# Tuning a helical minibinder against an Rv2179c-like exoribonuclease domain

The target was a 3'-5' exoribonuclease Rv2179c-like domain-containing protein from Pseudosulfitobacter pseudonitzschiae.

Target sequence: MDRTIEGTMIDSETLALGPRALIWEIAAVPFRISITGDGATWETTAQPYHTIIDYADMSTRGFDVDMQTIAWTGGKRRGDVSWDIWREKHFNPGADLAALPGAGVKLHVPDIALFNLWRIAEDKPVWFRNAAFDVPAIENLAIACKKDMPWHRRQQSDLYTQINMIKQFMDYDDKLPAAVEHSARADAIAQIGQLTDICGQLYSGRQPAPDQCPHVADVNEL

Starting binder, 64 residues: MKKERLRALLRLFKNEYNRQKRKFRERRRRSDDDDEDTRKMRKLFKEFKEILKELQELLDKYDD

A model of the two together, with the target as the first chain:
Amino acid sequence: MDRTIEGTMIDSETLALGPRALIWEIAAVPFRISITGDGATWETTAQPYHTIIDYADMSTRGFDVDMQTIAWTGGKRRGDVSWDIWREKHFNPGADLAALPGAGVKLHVPDIALFNLWRIAEDKPVWFRNAAFDVPAIENLAIACKKDMPWHRRQQSDLYTQINMIKQFMDYDDKLPAAVEHSARADAIAQIGQLTDICGQLYSGRQPAPDQCPHVADVNEL
Amino acid sequence: MKKERLRALLRLFKNEYNRQKRKFRERRRRSDDDDEDTRKMRKLFKEFKEILKELQELLDKYDD
């Protein structure tokens, strides 16, 4: 029996690890996973949303940054167009962003980012690799903008919990494929792939074992 | 006003650097050894200081 699962995978990149972490990049990838007896595959159901976050015209008092996360970001994203544009936008007021490489990078203020997250999520599940990390940071962003969360709490789902569950029952390799691009969009895509793999393995495990046939003798009946 | 908000964001970064540096000085007073943790922290301070320098230089271009 074939099944489909629709939802949105959301990944945020931050400059801290706490619930007030400043989010500088976010992606939302709407997806459909198709599950058959042969396994699971997935596809996008609409154009992914991917933006860096523009704080230039708002207060940042409500946000935290930490040294280790900033240094990690600066190392990991060295030469990355999104990180370069984000720095220029926030620390070079005279910058001509259109003259920089990768001028097509989306740069939205938090209100617009939250609206797009709402539009894409609809009434379907929203997935995170670790919702305990991403959700509080997004909620803090919404509070700072005086906006509601883009989704209802009951829509939220956690990939890391699913990984931990499946590892209790089978030998599951939880390594993500090596990413060519280190971005919120690329990470979300890899996470959907991992969810798809989990779905395929769980569906395959539903077949009854041969030793459950009713003709097997019951010792208690002797 | 825009420049004031950008200065506030850079100050947020600098405050974190100063907080971590103060914590590191207090740890060093209690230990003389050049252990692995100390070497990792020195590398982290160097990397972060370079980031702060780059950000400050970007902000200073606007003033020139």

The target's site combined helices and loops, with one largely hydrophobic stretch around V65, M67 and I70 and another around H90, F91 and P93. Two binder helices lay across it. Every structure and binding outcome here came from computation, and none from experiment.

Each mutant was built from and compared with the best design so far, called the template. Substitutions always refer to the binder.

## Mutant 1: L6A

In helix 1, L6 rested against target A56, H90 and P93. Alanine was predicted to strengthen binding greatly, and this mutant became the template. A6 touched target F91, while binder R5 traded target D57 for A56 and S59. Leucine had probably been too bulky to let the helix settle.

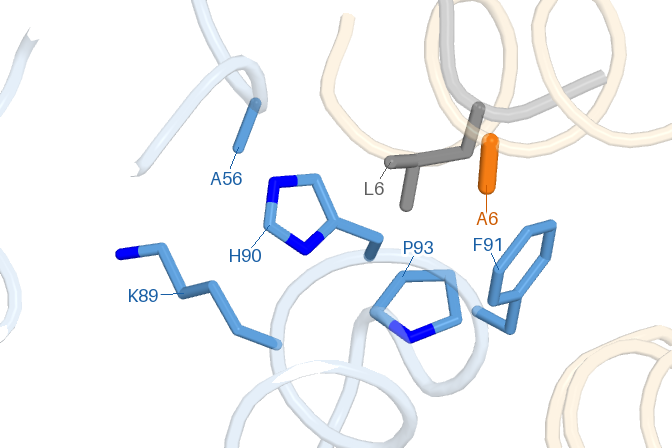
L6A, with the old side chain in gray, the new one in orange, and target A56, H90, F91 and P93 in blue. The close-ups each come from a single predicted structure, whose polar contacts are dashed; the description keeps to bonds found in a majority of the models.

## Mutant 2: L55F

L55, in helix 2, lay against target R87 and F91. Phenylalanine was predicted to destabilize the complex, so leucine stayed. The ring kept both partners and added target W83, so the contacts alone did not explain the setback.

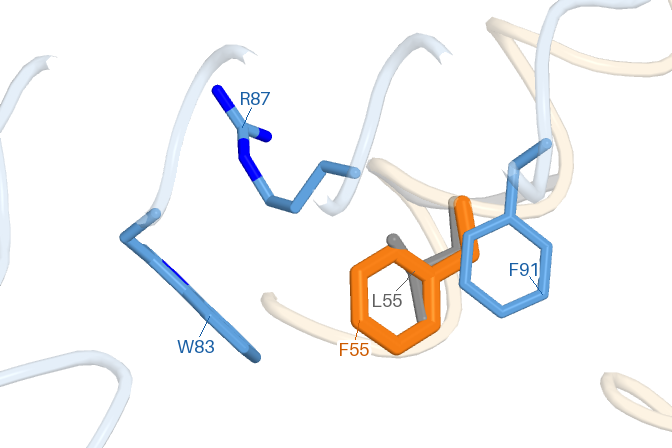
L55F beside target W83, R87 and F91.

## Mutant 3: A6L, E16L, L59E

A6 touched target F91, while E16 lay along target V65, D66 and M67 and hydrogen-bonded to the M67 backbone. L59 met target P93 and shared a backbone hydrogen bond with F91. Together, the substitutions were predicted to weaken binding severely and were dropped. No reliable bound arrangement emerged. Restored bulk, a lost side-chain hydrogen bond and a charge near proline could each have contributed.

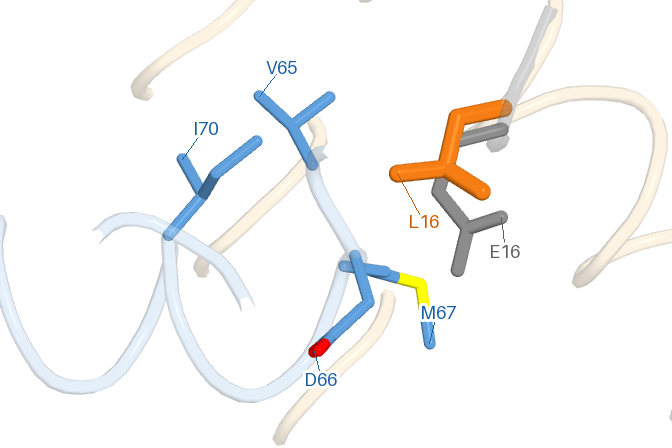
E16L near target V65, D66, M67 and I70.

## Mutant 4: R5Q

R5, early in helix 1, contacted target A56, M58 and S59. Glutamine left predicted binding essentially unchanged, and the template stood. Q5 retained only A56, suggesting that arginine's other contacts mattered little.

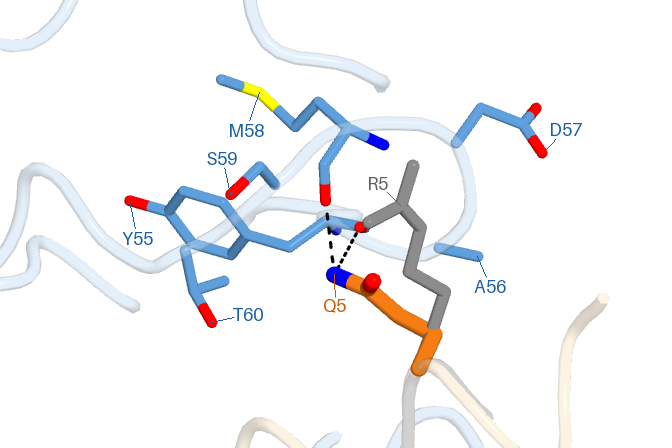
R5Q along the target segment from Y55 to T60.

## Mutant 5: L12I

L12 in helix 1 leaned on target V65. Its isomer was predicted neither to stabilize nor to destabilize the complex appreciably, and was not kept. I12 reached target T60 as well as V65; either hydrophobic shape apparently fitted.

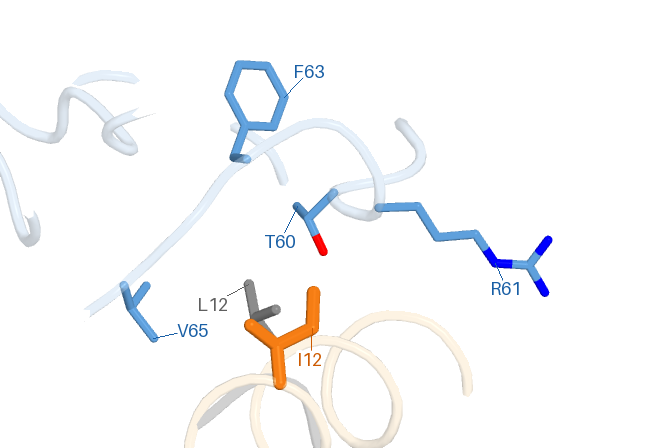
L12I with target T60, F63 and V65.

## Mutant 6: L9V

L9 extended from helix 1 toward target T60, H90 and F91. The prediction for valine was a strongly destabilized complex, so the template remained. V9 kept H90 and F91 but exchanged T60 for target W86, and binder K3, R5 and L58 also lost contacts. Valine is shorter and less suited to helices, which may have disturbed how the binder sat.

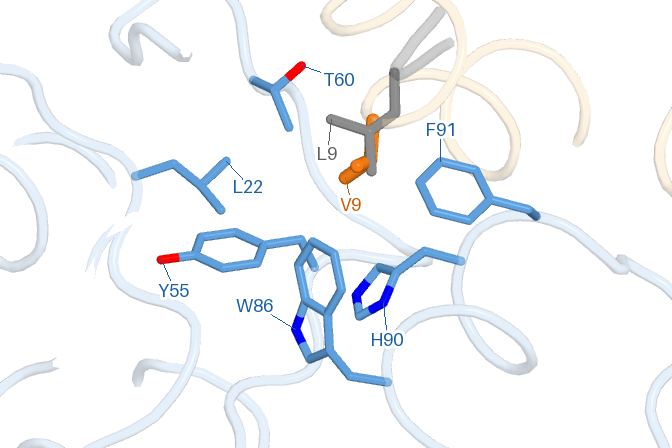
L9V among target T60, W86, H90 and F91.

## Mutant 7: E54Q

In this template, E54 of helix 2 only grazed target R78 and R87. Removing its charge made no real difference to predicted binding, and glutamate stayed. Q54 brushed R87 alone. Such marginal contacts probably offered little to lose.

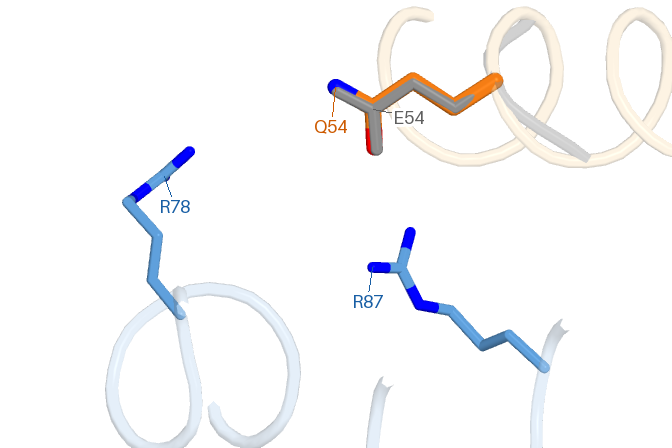
E54Q near target R78 and R87.

## Mutant 8: L10T, L12M, L59S

These leucines rested on target F91, V65 and P93, respectively. The combination was predicted to weaken binding sharply and was discarded. T10 scarcely reached F91, and S59 lost P93 while keeping its backbone hydrogen bond to F91. M12 spread onto target T60 and F63. Binder R5 gained hydrogen bonds but approached the similarly charged target K89. Lost hydrophobic packing was a plausible cause, though no substitution was isolated.

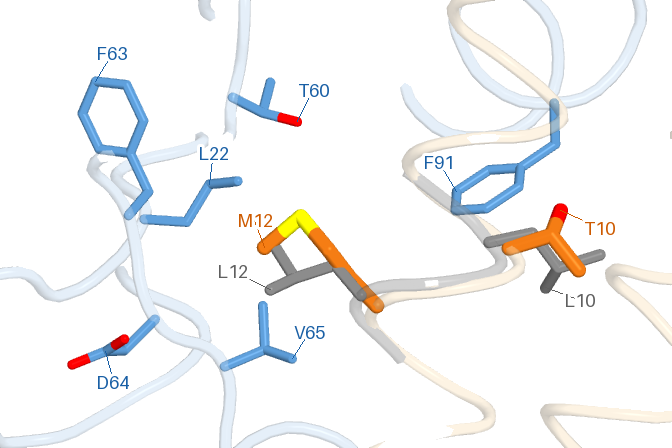
L12M and L10T with target T60, F63, V65 and F91.

## Mutant 9: K2E, F45L, Y62A

Near the binder's ends, K2 skimmed target P93 and Y62 met target N92 and G94. F45, in helix 2, touched target M67. This set was predicted to stabilize the complex and joined L6A in the new template. E2 settled against P93, L45 kept M67, and A62 contacted N92 and P93. A closer fit around the target's proline loop may have helped, but the credit belonged to the set as a whole.

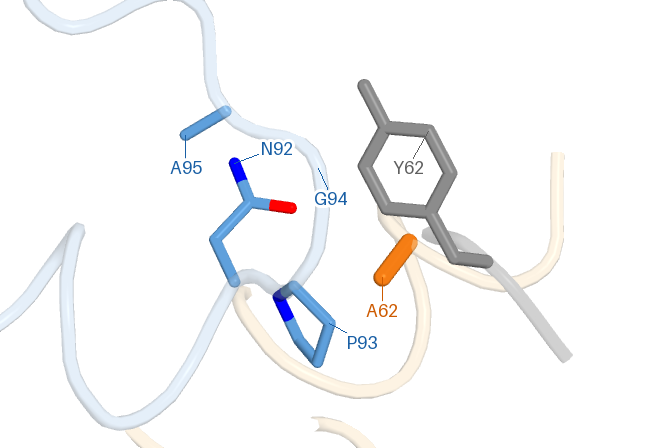
Y62A beside target N92, P93, G94 and A95.

## Mutant 10: R5Q, L9F, R11Q

R5 now touched target A56 and M58, L9 met target T60, H90 and F91, and R11 had no consistent partner. Predicted binding held about level, leaving the template in place. Q5 hydrogen-bonded to the target backbone, and Q11 remained unengaged. F9 kept leucine's partners and added target L22, Y55 and W86. Position 9 seemed to tolerate enlargement better than shortening.

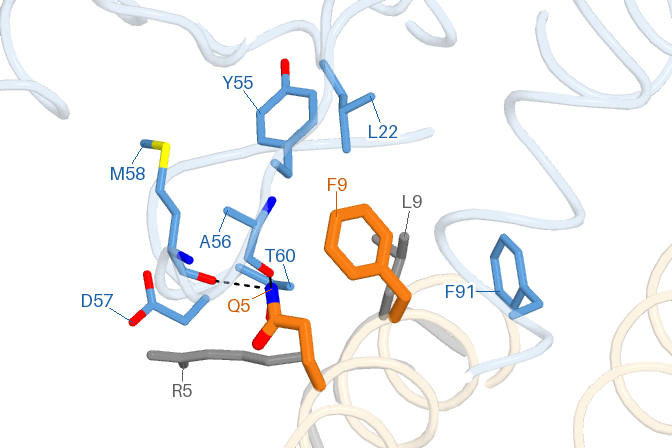
L9F and R5Q with target L22, Y55, A56, M58, T60 and F91.

## Mutant 11: L55F

L55 still lay against target R87 and F91. This time phenylalanine was predicted to leave stability much the same, and it was not adopted. It again reached target W83, while binder L58 gained target N92 and binder E16 lost its packing against target M67. The ring's cost apparently depended on the surrounding design.

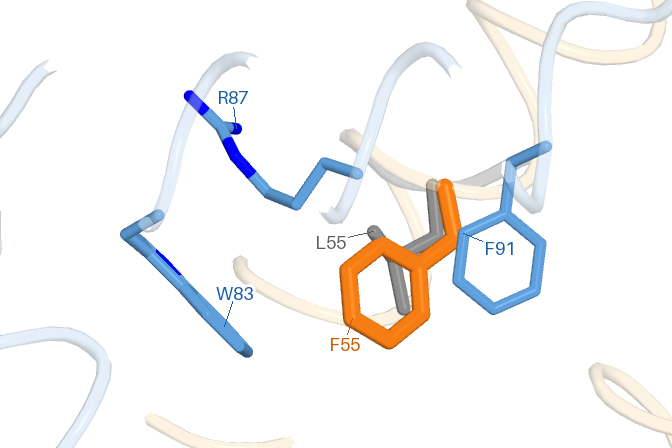
L55F with target W83, R87 and F91.

## Mutant 12: K3Y, F13E, L45Y

K3 touched target P93, and L45 touched target M67. F13, in helix 1, nestled among target L15, V65, I70 and F91. Severe destabilization was predicted, and the mutant was dropped. It could not be placed on the target with confidence. Burying glutamate in a hydrophobic pocket was the likeliest problem, although the tyrosines could not be cleared.

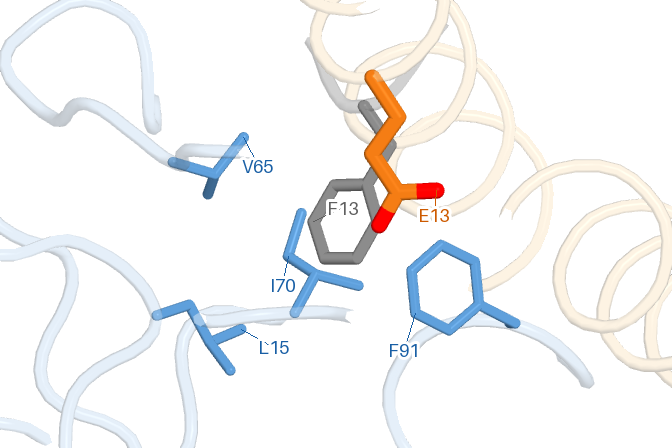
F13E overlaid on the earlier design's pose, among target L15, V65, I70 and F91.

## Mutant 13: R5Q

R5, resting on target A56 and M58, was replaced on its own in the current template. The predicted effect on binding was negligible, so arginine remained. Q5 kept A56 and hydrogen-bonded to the backbone of target Y55 and M58. Such bonds may merely have replaced those made with water.

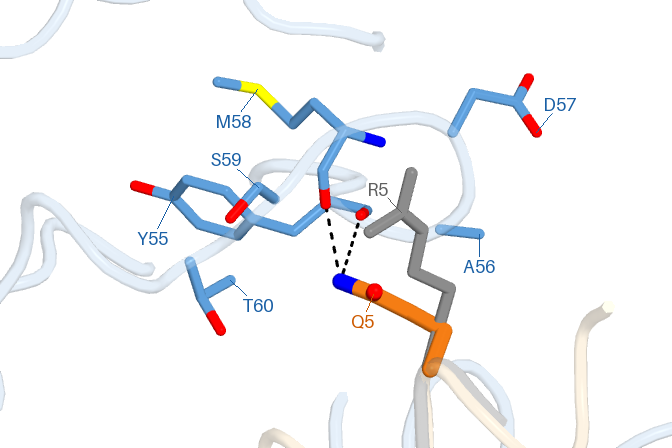
R5Q beside target Y55, A56 and M58.

## Mutant 14: R5K, Q20L, L55V

R5 contacted target A56 and M58, Q20 in helix 1 met target M67, and L55 met target R87 and F91. These substitutions were predicted to weaken binding greatly, and none was kept. The bound arrangement was too uncertain to assign contacts. Since position 5 had tolerated glutamine, suspicion fell more on the shortened position 55 or the loss of polarity at position 20.

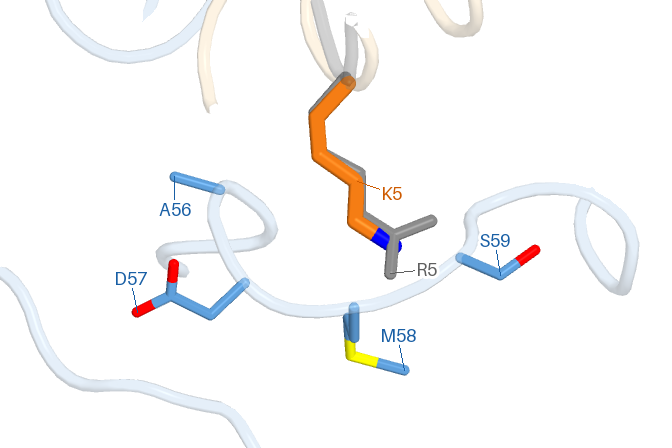
R5K near target A56, D57, M58 and S59.

## Mutant 15: R5Q, E16D, L58I

R5 touched target A56 and M58, E16 spanned target V65 to M67, and L58 in helix 2 met target R87 and F91. Weaker binding was predicted, so the template stood. Q5 again bonded to the target backbone. D16 kept the hydrogen bond to M67 but no longer packed against it, and I58 traded R87 for target N92. Binder E54 also lost a salt bridge to target R78. Because R5Q alone had been neutral, the shorter acid, the altered branching or both were probably responsible.

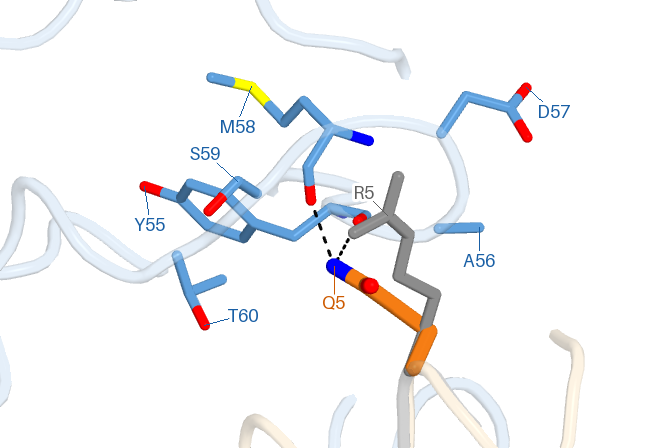
R5Q with target Y55, A56, D57 and M58.

## Mutant 16: A6P, L44E, L59F

A6 and L59 both engaged target F91 and P93, while L44 in helix 2 rested on target M67. The mutant was predicted to destabilize the complex and was set aside. P6 had no lasting contact, E44 turned to hydrogen-bond with target Q68, and F59 preserved leucine's interactions. Binder E2 lost P93, and binder E54 lost its bridge to target R78. Proline may have distorted helix 1, though lost packing at position 44 could also have mattered.

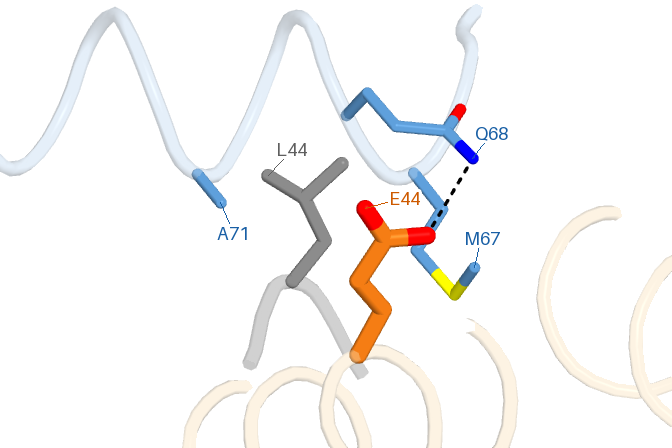
L44E near target M67, Q68 and A71.

## What the target wants from a binder

The best design was mutant 9, carrying K2E, L6A, F45L and Y62A. It was predicted to bind far more strongly than the start, with a confidently modelled interface.

Final sequence: MEKERARALLRLFKNEYNRQKRKFRERRRRSDDDDEDTRKMRKLLKEFKEILKELQELLDKADD

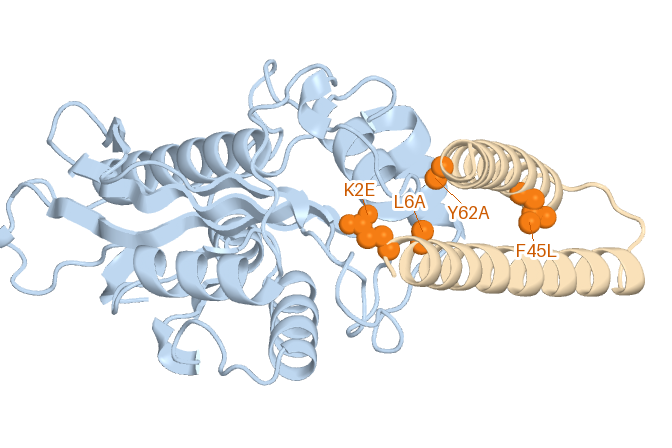
The final complex, with the target in pale blue, the binder in pale orange and the side chains changed from the start as orange spheres.

The predictions favored a hydrophobic face around target F91, built from binder L9, L10, F13, L55 and L58, with L59 adding a backbone hydrogen bond. Binder L44, L45 and F48 covered target M67, while binder E16 both packed there and bonded to its backbone. Binder E54 and K61 formed salt bridges of unproven value.

Size preferences were local. The predictions favored a small residue, alanine, at position 6, and at least leucine's reach at position 9. E2, L45 and A62 were favored as a group. Position 5 accepted glutamine and position 12 isoleucine, whereas phenylalanine at 55 brought no benefit.

The predictions argued against shortening L9 and, less certainly because the substitutions came in groups, against polar or charged residues on the hydrophobic face, shorter side chains at 16 or 55, and proline in helix 1. Extra contacts alone did not reliably strengthen predicted binding.